This target is the bacterial RNA polymerase sigma subunit, or possibly one domain of it.

Target sequence: MEDARLVQDFLGGNHQAFNTLVSRWQGKIHHFAYRYFASSDDAAEITQKTFIKAYQKLDTLDDVNKFSSWLYRIANNLCLDELKRVGRKRATSYETLKVAPQTETASSADSKVLRNEGLVLLHKALLQLPNDQRVVVIMKEYEGLTFPEIAEILDEPINTVKSRMYYGLRALKKTFDSWNINKEVFNYE

Starting binder design: ESLLEELKREAAAESGEEYDEEAYEDYDDEFFLDMIEDLVDSFRDLLESVEESASSEAGSPLARFVRRLLELAEEVLEEFREDAEEERRRRRRR

Structure prediction before any mutation:
Amino acid sequence: MEDARLVQDFLGGNHQAFNTLVSRWQGKIHHFAYRYFASSDDAAEITQKTFIKAYQKLDTLDDVNKFSSWLYRIANNLCLDELKRVGRKRATSYETLKVAPQTETASSADSKVLRNEGLVLLHKALLQLPNDQRVVVIMKEYEGLTFPEIAEILDEPINTVKSRMYYGLRALKKTFDSWNINKEVFNYE
Amino acid sequence: ESLLEELKREAAAESGEEYDEEAYEDYDDEFFLDMIEDLVDSFRDLLESVEESASSEAGSPLARFVRRLLELAEEVLEEFREDAEEERRRRRRR
Repeated sequence: MEDARLVQDFLGGNHQAFNTLVSRWQGKIHHFAYRYFASSDDAAEITQKTFIKAYQKLDTLDDVNKFSSWLYRIANNLCLDELKRVGRKRATSYETLKVAPQTETASSADSKVLRNEGLVLLHKALLQLPNDQRVVVIMKEYEGLTFPEIAEILDEPINTVKSRMYYGLRALKKTFDSWNINKEVFNYE
Repeated sequence: ESLLEELKREAAAESGEEYDEEAYEDYDDEFFLDMIEDLVDSFRDLLESVEESASSEAGSPLARFVRRLLELAEEVLEEFREDAEEERRRRRRR
């Protein structure tokens, strides 16, 4: 409801309302884009492009109560376009982190390293999913969207979205099994 | 299209095969319910293993991530059960 009022205010000539929309949403859009690229610079660029396009096209939003799903659709399309460009170059998500630490203990200053390894595993596992499954997992788990909302954003039947969620989770489990996570991959051997 | 049919189609797509209704005729609601329940159990076992391996089990980033995946898998299971129960109610109506 607050977003809907701000959209109405903007369309009615109060252009400052858009700054409030940006303030409310920029962090969420940045976090969403980060899950695609594992790069703060790329996520920031997508975030900027998302709000530029939103500013230009807000008058095309038919139902102001659907601002959030509409905004995510813009962001998602920009992410997919960028992935096509980067995919031709086979960009890797491992540039920022290592796969396995050599010798780590969780009892001291190494707690920060263990947290980084968890984030690396998350990003690595998500990147191994087919794009259609990855998007659904990201939207559901990290953005807190409902299956109907995801279906609207992706322009897909809701049961297609639920099926992709199931197979996305199954693929994540297979990935963890292949990494032998339960054998303490972080600390030994 | 029903959730069951979408699950069958996605299974075929994952294997790289064209969806063939005859090849998947043994894949009914009970089959996918068992598969989803097995997935939930697999995540539960994984969480226990990660927590036993970490010196700060409840607080480790990996344990928190696996716990969220477990919770998500449980949500998917509940969604499937609700869809199957609603379909059974619809078929019982005259």

Every structure and every outcome below is computed; no binding measurement backs any of them, so read them as predictions.

## Trial 1: L3K/L72A

What happens when Leu3, early in the binder's helix 1, becomes Lys, and Leu72, in the middle of helix 3, becomes Ala?

Result: The design underperforms the starting design in silico, so the start remains the running best. Leu3 lies against the target's Asn159, Lys162 and Ser163, while Lys3 keeps only Asn159. Leu72 touches target Lys140, Glu141, Met165 and Leu169, and Ala72 retains only Leu169. The binder also settles in a somewhat different position. A likely reason is that Ala is too small to fill Leu72's place, though the pair can't be split into separate effects.

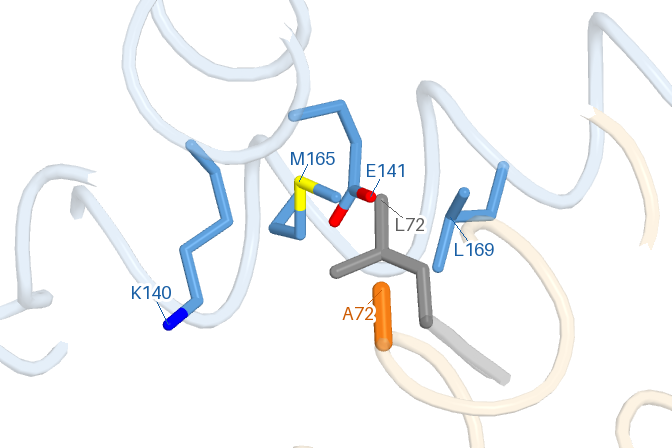
Close-up of L72A, with the old side chain in gray, the new one in orange and target residues Lys140, Glu141, Met165 and Leu169 in blue. These views use one predicted model apiece and draw its polar contacts as dashes; some don't hold up in repeat predictions, and the text doesn't count them.

## Trial 2: F32M/L39F

Can helix 2 of the binder take a flexible Met in place of Phe32 and an aromatic Phe in place of Leu39?

Result: Predicted binding is weaker, and the start stays in place. Phe32 makes only a marginal contact with the target's Tyr167, and Met32 makes none that lasts. At position 39, Leu and Phe touch the same target residues: Tyr166, Leu169, Arg170 and Lys173. The binder shifts, bringing its Ser53 to target Phe186 and its Leu62 to Ile181, while Ser42 loses Lys173. These mixed contacts don't clearly explain the drop.

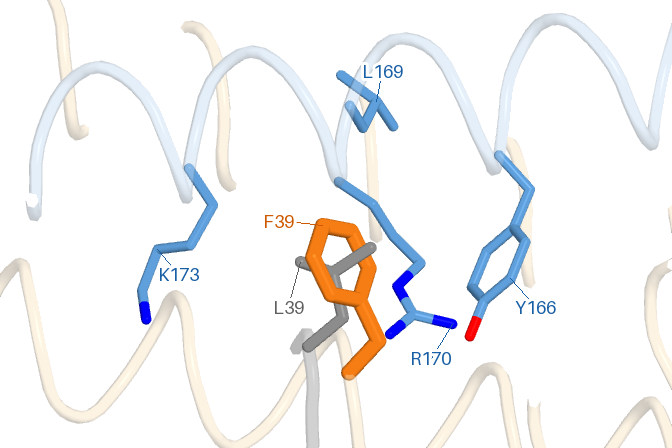
Close-up of L39F beside target residues Tyr166, Leu169, Arg170 and Lys173.

## Trial 3: F65L/A73L

On helix 3, does it help to trade the aromatic Phe65 for Leu while enlarging Ala73 to Leu?

Result: The change is computed to be unfavorable, and the start is kept again. Phe65 sits against the target's Leu122 and Phe176; Leu65 holds on to Leu122 alone. Leu73 makes firmer contact with target Leu169 than Ala73 does, but nearby binder residues give ground: Leu69 loses Leu172, and Leu72 loses Leu169. The smaller, non-aromatic side chain at 65 may fill the space near Phe176 less well, although A73L could share the blame.

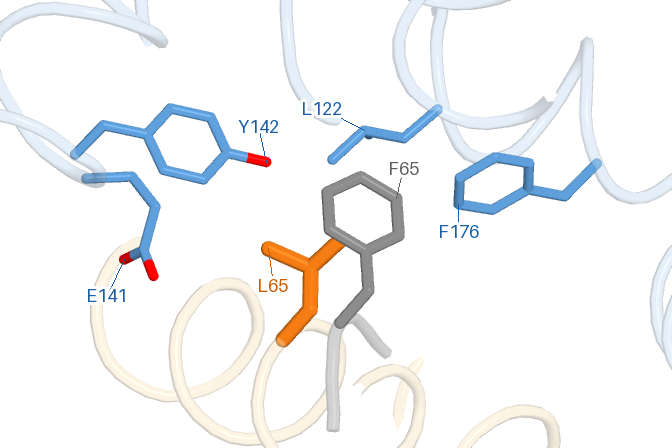
Close-up of F65L, drawn with target residues Leu122, Glu141, Tyr142 and Phe176.

## Trial 4: G59Q/L72I

How does the design respond when Gly59, near the start of helix 3, becomes Gln, and Leu72 becomes Ile?

Result: This design outperforms the start in silico and becomes the running best, so both changes carry forward. Ile72 keeps the target's Lys140, Glu141 and Met165 but gives up Leu169. Neither Gly59 nor Gln59 has a steady contact here. With a shift in the binder's position, Phe65 reaches target Glu141 and the Arg68 side chain hydrogen-bonds to that residue's backbone, while Asp83 loses its salt bridge with Lys162. Ile is about as large and greasy as Leu, which may be why most of the contact at 72 survives. The gain belongs to the pair.

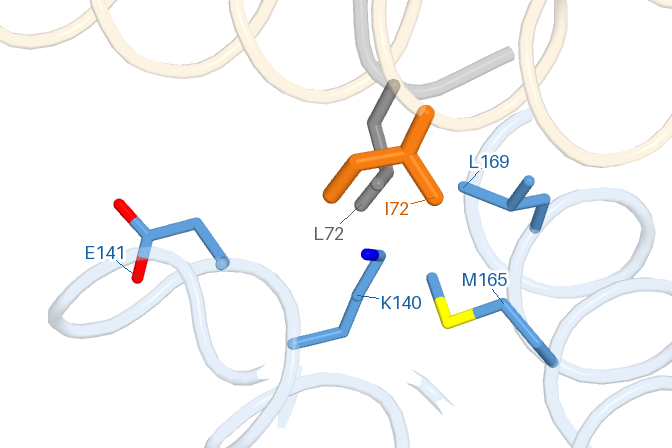
Close-up of L72I near target residues Lys140, Glu141, Met165 and Leu169.

## Trial 5: L69I/A73Y

What if Leu69 on helix 3 becomes the branched Ile, and its small neighbor Ala73 becomes a bulky Tyr?

Result: The design scores far below the running best, which is unchanged. Ile69 keeps the target's Leu169 but not Leu172. Tyr73 gains contact with Tyr166 and Leu169, and its side chain hydrogen-bonds to the backbone of Tyr166. Around it, though, binder Phe65 loses Phe176, Glu75 loses Phe147 and Val76 loses Met165. One plausible reading is that Tyr's bulk disturbs its neighbors, outweighing its own new contacts.

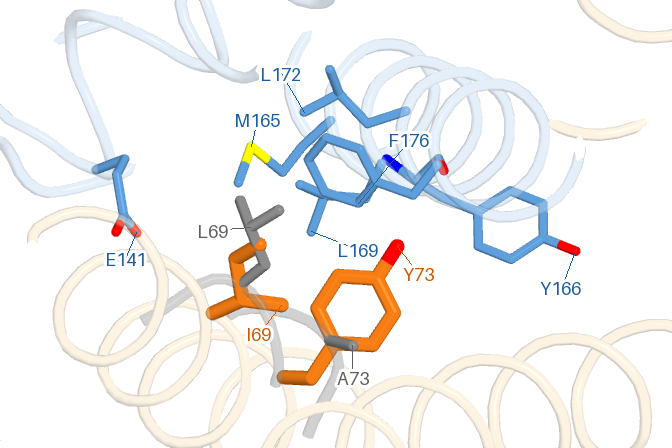
Close-up of L69I/A73Y with target residues Glu141, Met165, Tyr166, Leu169, Leu172 and Phe176.

## Trial 6: E14Q/L39F

Does the binder tolerate a neutral Gln instead of Glu14 on helix 1, together with Phe instead of Leu39 on helix 2?

Result: It is predicted to impair binding, and the running best holds. Glu14 hydrogen-bonds to the target's Gln133 and lies against Tyr167; Gln14 only grazes both. Binder Glu10 loses its own hydrogen bond to Gln133. Phe39 again reaches the same target residues as Leu39. New contacts from Val50 and Ser53 to the target's Asn182 region don't rescue the score. Weaker contact around Gln133 may contribute, but L39F can't be ruled out.

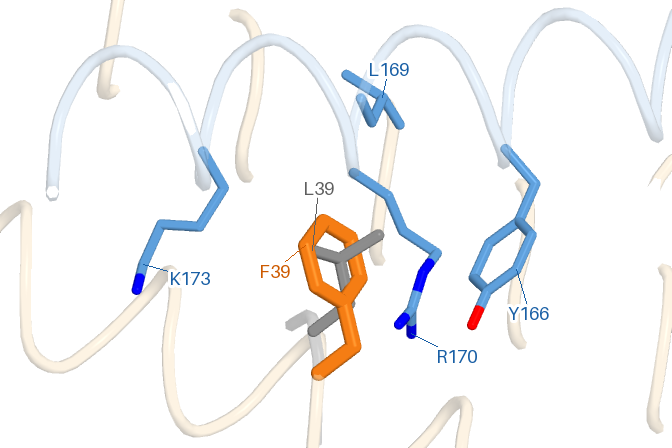
Close-up of L39F with target residues Tyr166, Leu169, Arg170 and Lys173.

## Trial 7: L7I/V66M

Can Leu7 on helix 1 become Ile while Val66 on helix 3 becomes the longer Met?

Result: Predicted binding is much weaker, so neither change is kept. Ile7 matches Leu7 contact for contact, touching the target's Ser163, Tyr166 and Tyr167 and keeping its backbone hydrogen bond to Tyr167. Met66 rests more firmly on target Phe176 than Val66 does. Elsewhere, Glu6 loses its backbone hydrogen bond to Ser163, and Glu10 loses its hydrogen bond to Gln133. Those losses fit the direction of the result, but the contacts don't account for its size.

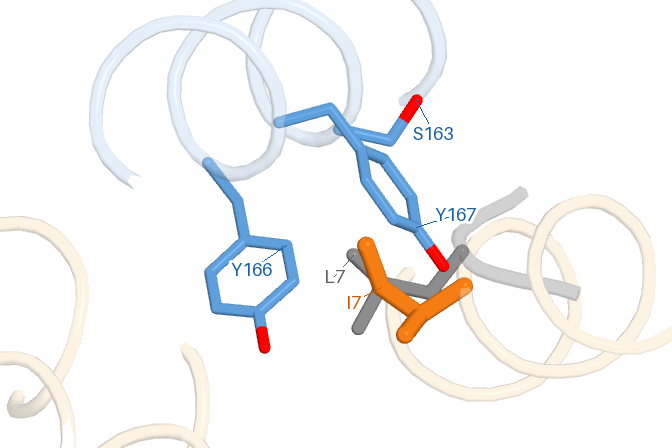
Close-up of L7I beside target residues Ser163, Tyr166 and Tyr167.

## Trial 8: E57I/V66W

What do two larger nonpolar surfaces on helix 3 do, with Ile replacing Glu57 and Trp replacing Val66?

Result: The design scores below the running best, which stays as it was. Ile57 finds the target's Phe186, where Glu57 has no steady partner. Trp66 lies against Phe176 and Ile181, a clear increase over Val66's slight touch on Phe176. Meanwhile, binder Leu46 loses Phe176. The large Trp may crowd Leu46 there, but the added contacts alone would not predict this outcome.

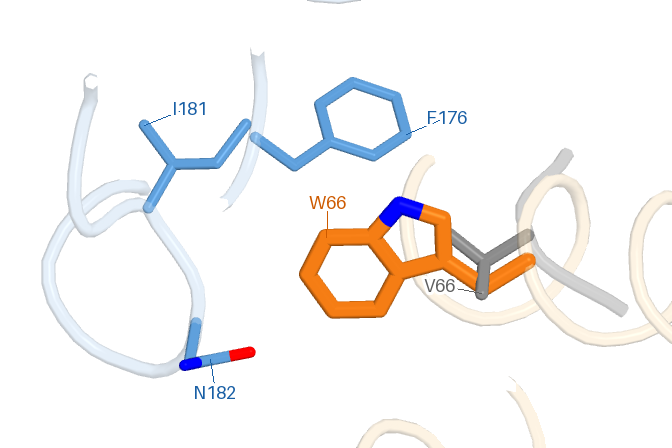
Close-up of V66W near target residues Phe176, Ile181 and Asn182.

## Trial 9: E1M/V76L

Does it matter if Glu1, at the binder's start, becomes Met, and Val76 on helix 3 becomes Leu?

Result: Predicted binding is about the same, and the running best is retained. Met1 keeps the backbone hydrogen bond to the target's Asn159, as expected of a bond that doesn't use the side chain. Leu76 extends the contact from Met165 alone to Phe147, Lys162 and Tyr166 as well. That wider contact brings no clear predicted gain.

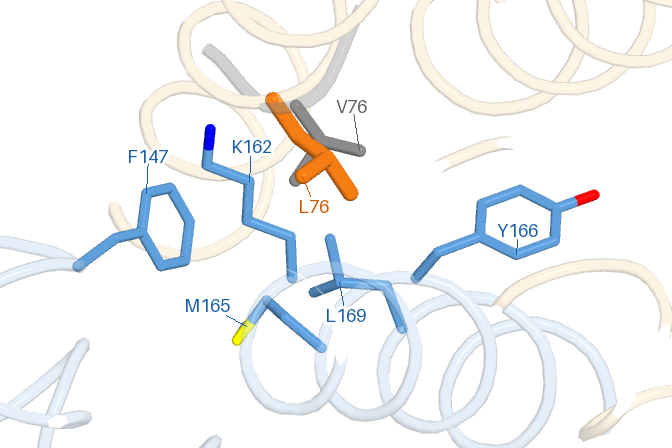
Close-up of V76L among target residues Phe147, Lys162, Met165, Tyr166 and Leu169.

## Trial 10: F43N/S53I

On helix 2, what follows from swapping aromatic Phe43 for polar Asn and polar Ser53 for greasy Ile?

Result: This pair is computed to be strongly unfavorable and is dropped. Phe43 lies on the target's Leu169 and Lys173, whereas Asn43 has only a faint contact with Lys173. Ile53 gains Lys183 and Phe186, and binder Glu52 forms a salt bridge with Lys183. On helix 3, Arg68 loses its hydrogen bond to the backbone of Glu141, and Val76 loses Met165. Asn is small and polar, a probable poor substitute for Phe beside Leu169, though S53I may also play a part.

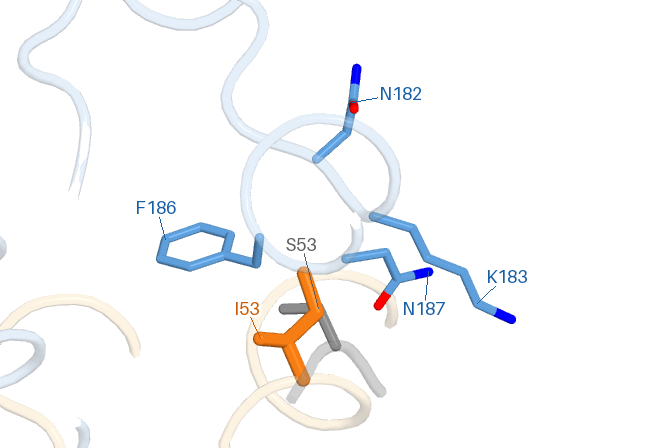
Close-up of S53I with target residues Asn182, Lys183, Phe186 and Asn187.

## Trial 11: F43Y/E75K

Could Phe43 gain from Tyr's hydroxyl while Glu75 on helix 3 switches to a positive Lys?

Result: The design underperforms in silico, leaving the running best untouched. Tyr43 hydrogen-bonds to the backbone of the target's Leu169 and Lys173 and still lies against Lys173, but no longer against Leu169. Glu75's salt bridge with Lys140 and its contact with Phe147 give way to a salt bridge between Lys75 and Glu141. Placing Lys near Lys140 probably costs something, since like charges repel. The binder docks differently, however, so local comparisons are uncertain.

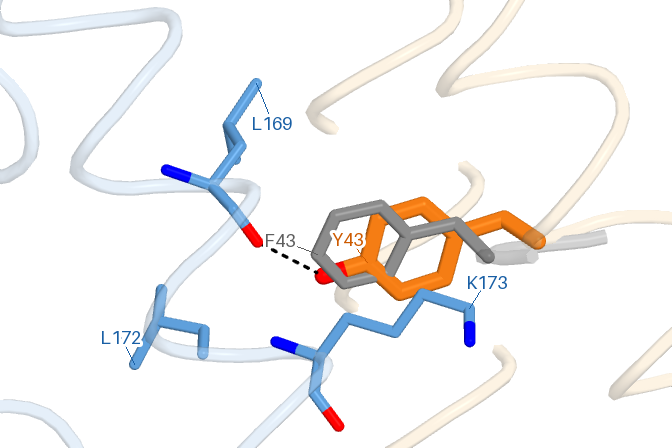
Close-up of F43Y beside target residues Leu169, Leu172 and Lys173.

## Trial 12: P61I/R68H

What if Pro61, near the start of helix 3, becomes Ile, and Arg68, farther along it, becomes His?

Result: The design is predicted to improve binding and becomes the new running best, carrying both changes forward alongside G59Q and L72I. Pro61 touches only the target's Leu119; Ile61 also reaches Arg115 and Gly118. His68 stays against Glu141 and keeps a hydrogen bond to it. On helix 2, Ser49 now hydrogen-bonds to Asn182 and Val50 meets Ile181 and Asn182, while Ser42 loses Lys173. Ile61's broader nonpolar contact may help, but R68H comes with it and the credit is shared.

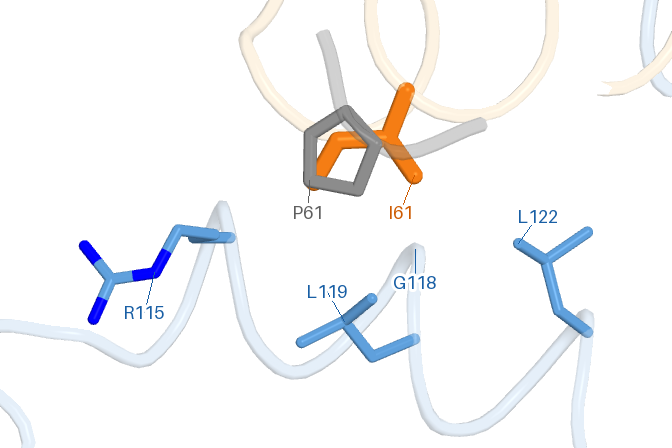
Close-up of P61I near target residues Arg115, Gly118, Leu119 and Leu122.

## Trial 13: I36V/S49K

On helix 2, can Ile36 be trimmed to Val while Ser49 is extended to a charged Lys?

Result: Predicted binding is weaker, and both changes are set aside. Val36 still rests on the target's Tyr166, as Ile36 does. Lys49 stays beside Asn182 but loses the hydrogen bond that Ser49 makes. On helix 3, Glu79 no longer touches Phe147. The lost hydrogen bond is a reasonable suspect, though the slightly smaller Val36 might matter too.

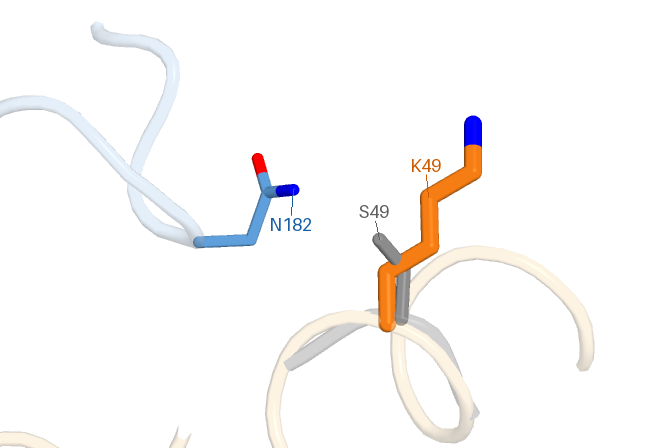
Close-up of S49K beside target residue Asn182.

## Trial 14: L3M/E14F

How does helix 1 fare with Met in place of Leu3 and Phe in place of Glu14?

Result: The design scores level with the running best, so nothing is carried forward. Met3 keeps the target's Asn159 and Lys162 but not Ser163. Phe14 loses Glu14's hydrogen bond to Gln133 and its contact with Tyr167, leaving slight touches on Pro130 and Gln133. Glu10 also loses its hydrogen bond to Gln133. The contacts alone would suggest a decline, and they don't explain why none is predicted.

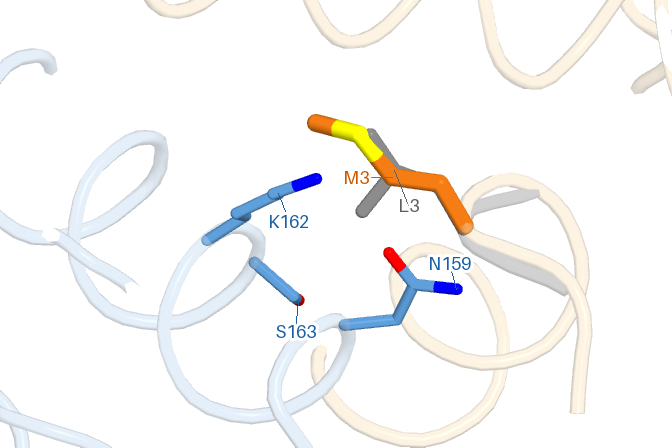
Close-up of L3M with target residues Asn159, Lys162 and Ser163.

## Trial 15: S2L/L69I

What if Ser2, in the binder's leading loop, becomes Leu, and Leu69 on helix 3 becomes Ile?

Result: The pair is computed to be unfavorable, and the running best stands. Ser2 has only a slight contact with the target's Asn159, and Leu2 has no steady one. Ile69 exchanges Leu169 for Phe176 while keeping Leu172. As the binder moves, Glu1 loses its backbone hydrogen bond to Asn159, and Leu3 loses Asn159 and Lys162. New contacts from Tyr24, Tyr27 and Asp29 don't make up the difference. Weaker anchoring at the start of the binder may contribute.

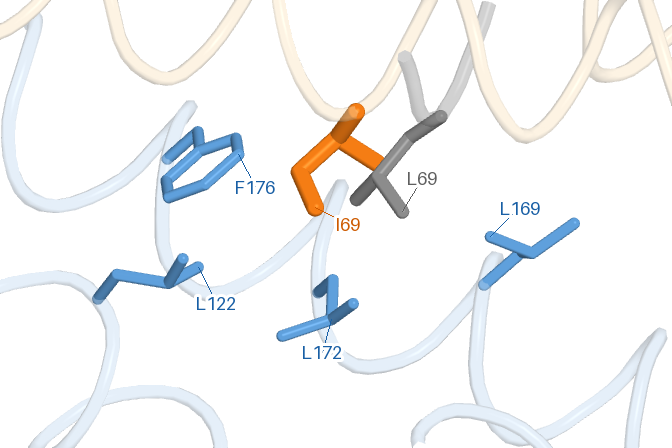
Close-up of L69I near target residues Leu122, Leu169, Leu172 and Phe176.

## The final design

The best design overall is the one from trial 12, with G59Q/P61I/R68H/L72I relative to the start. It is predicted to bind far better than the starting design.

Final binder design: ESLLEELKREAAAESGEEYDEEAYEDYDDEFFLDMIEDLVDSFRDLLESVEESASSEAQSILARFVRHLLEIAEEVLEEFREDAEEERRRRRRR

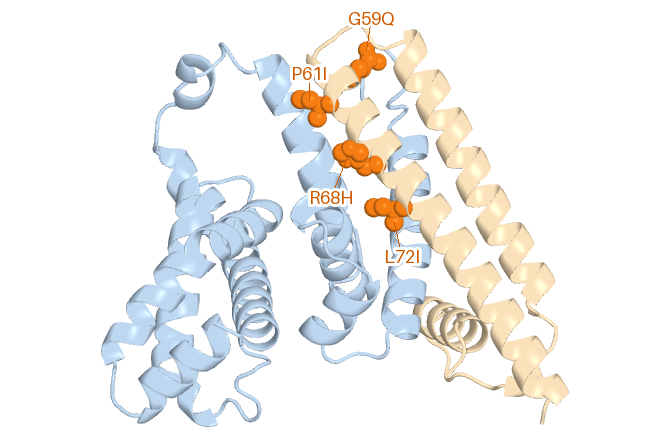
The whole final complex, with the target in pale blue, the binder in pale orange and the side chains that differ from the start as orange spheres.

## What this target wants from a binder

The predictions favor a nonpolar core flanked by well-placed polar and acidic groups. On helix 3, Phe65, Leu69 and Ile72 line the target's Leu122, Met165, Leu169, Leu172 and Phe176. Position 72 seems to need a sizable nonpolar side chain: Ile appears in a winning pair, Ala in a losing one. Leu69 is best left alone, since Ile loses in both pairs that include it. Ile61 adds nonpolar contact near Arg115 and Leu119.

On helix 2, Phe43 looks valuable beside Leu169 and Lys173, as both Asn and Tyr appear in losing pairs. Leu39 is also the safer choice, because Phe loses in both pairings despite equal contacts. On helix 1, position 3 accepts Leu or Met, while Lys appears only in a losing pair.

Acidic Glu75 and Glu79 suit the target's Lys140 and Lys162, and Ser49 suits Asn182. Glu14's role is less clear: Gln falls in a losing pair, but Phe in a neutral one.

The predictions advise against adding bulk for its own sake. Larger side chains at 66 and 73 gain contacts yet always appear in losing designs. Since every design changes two positions together, each of these lessons is a lean, not a proof.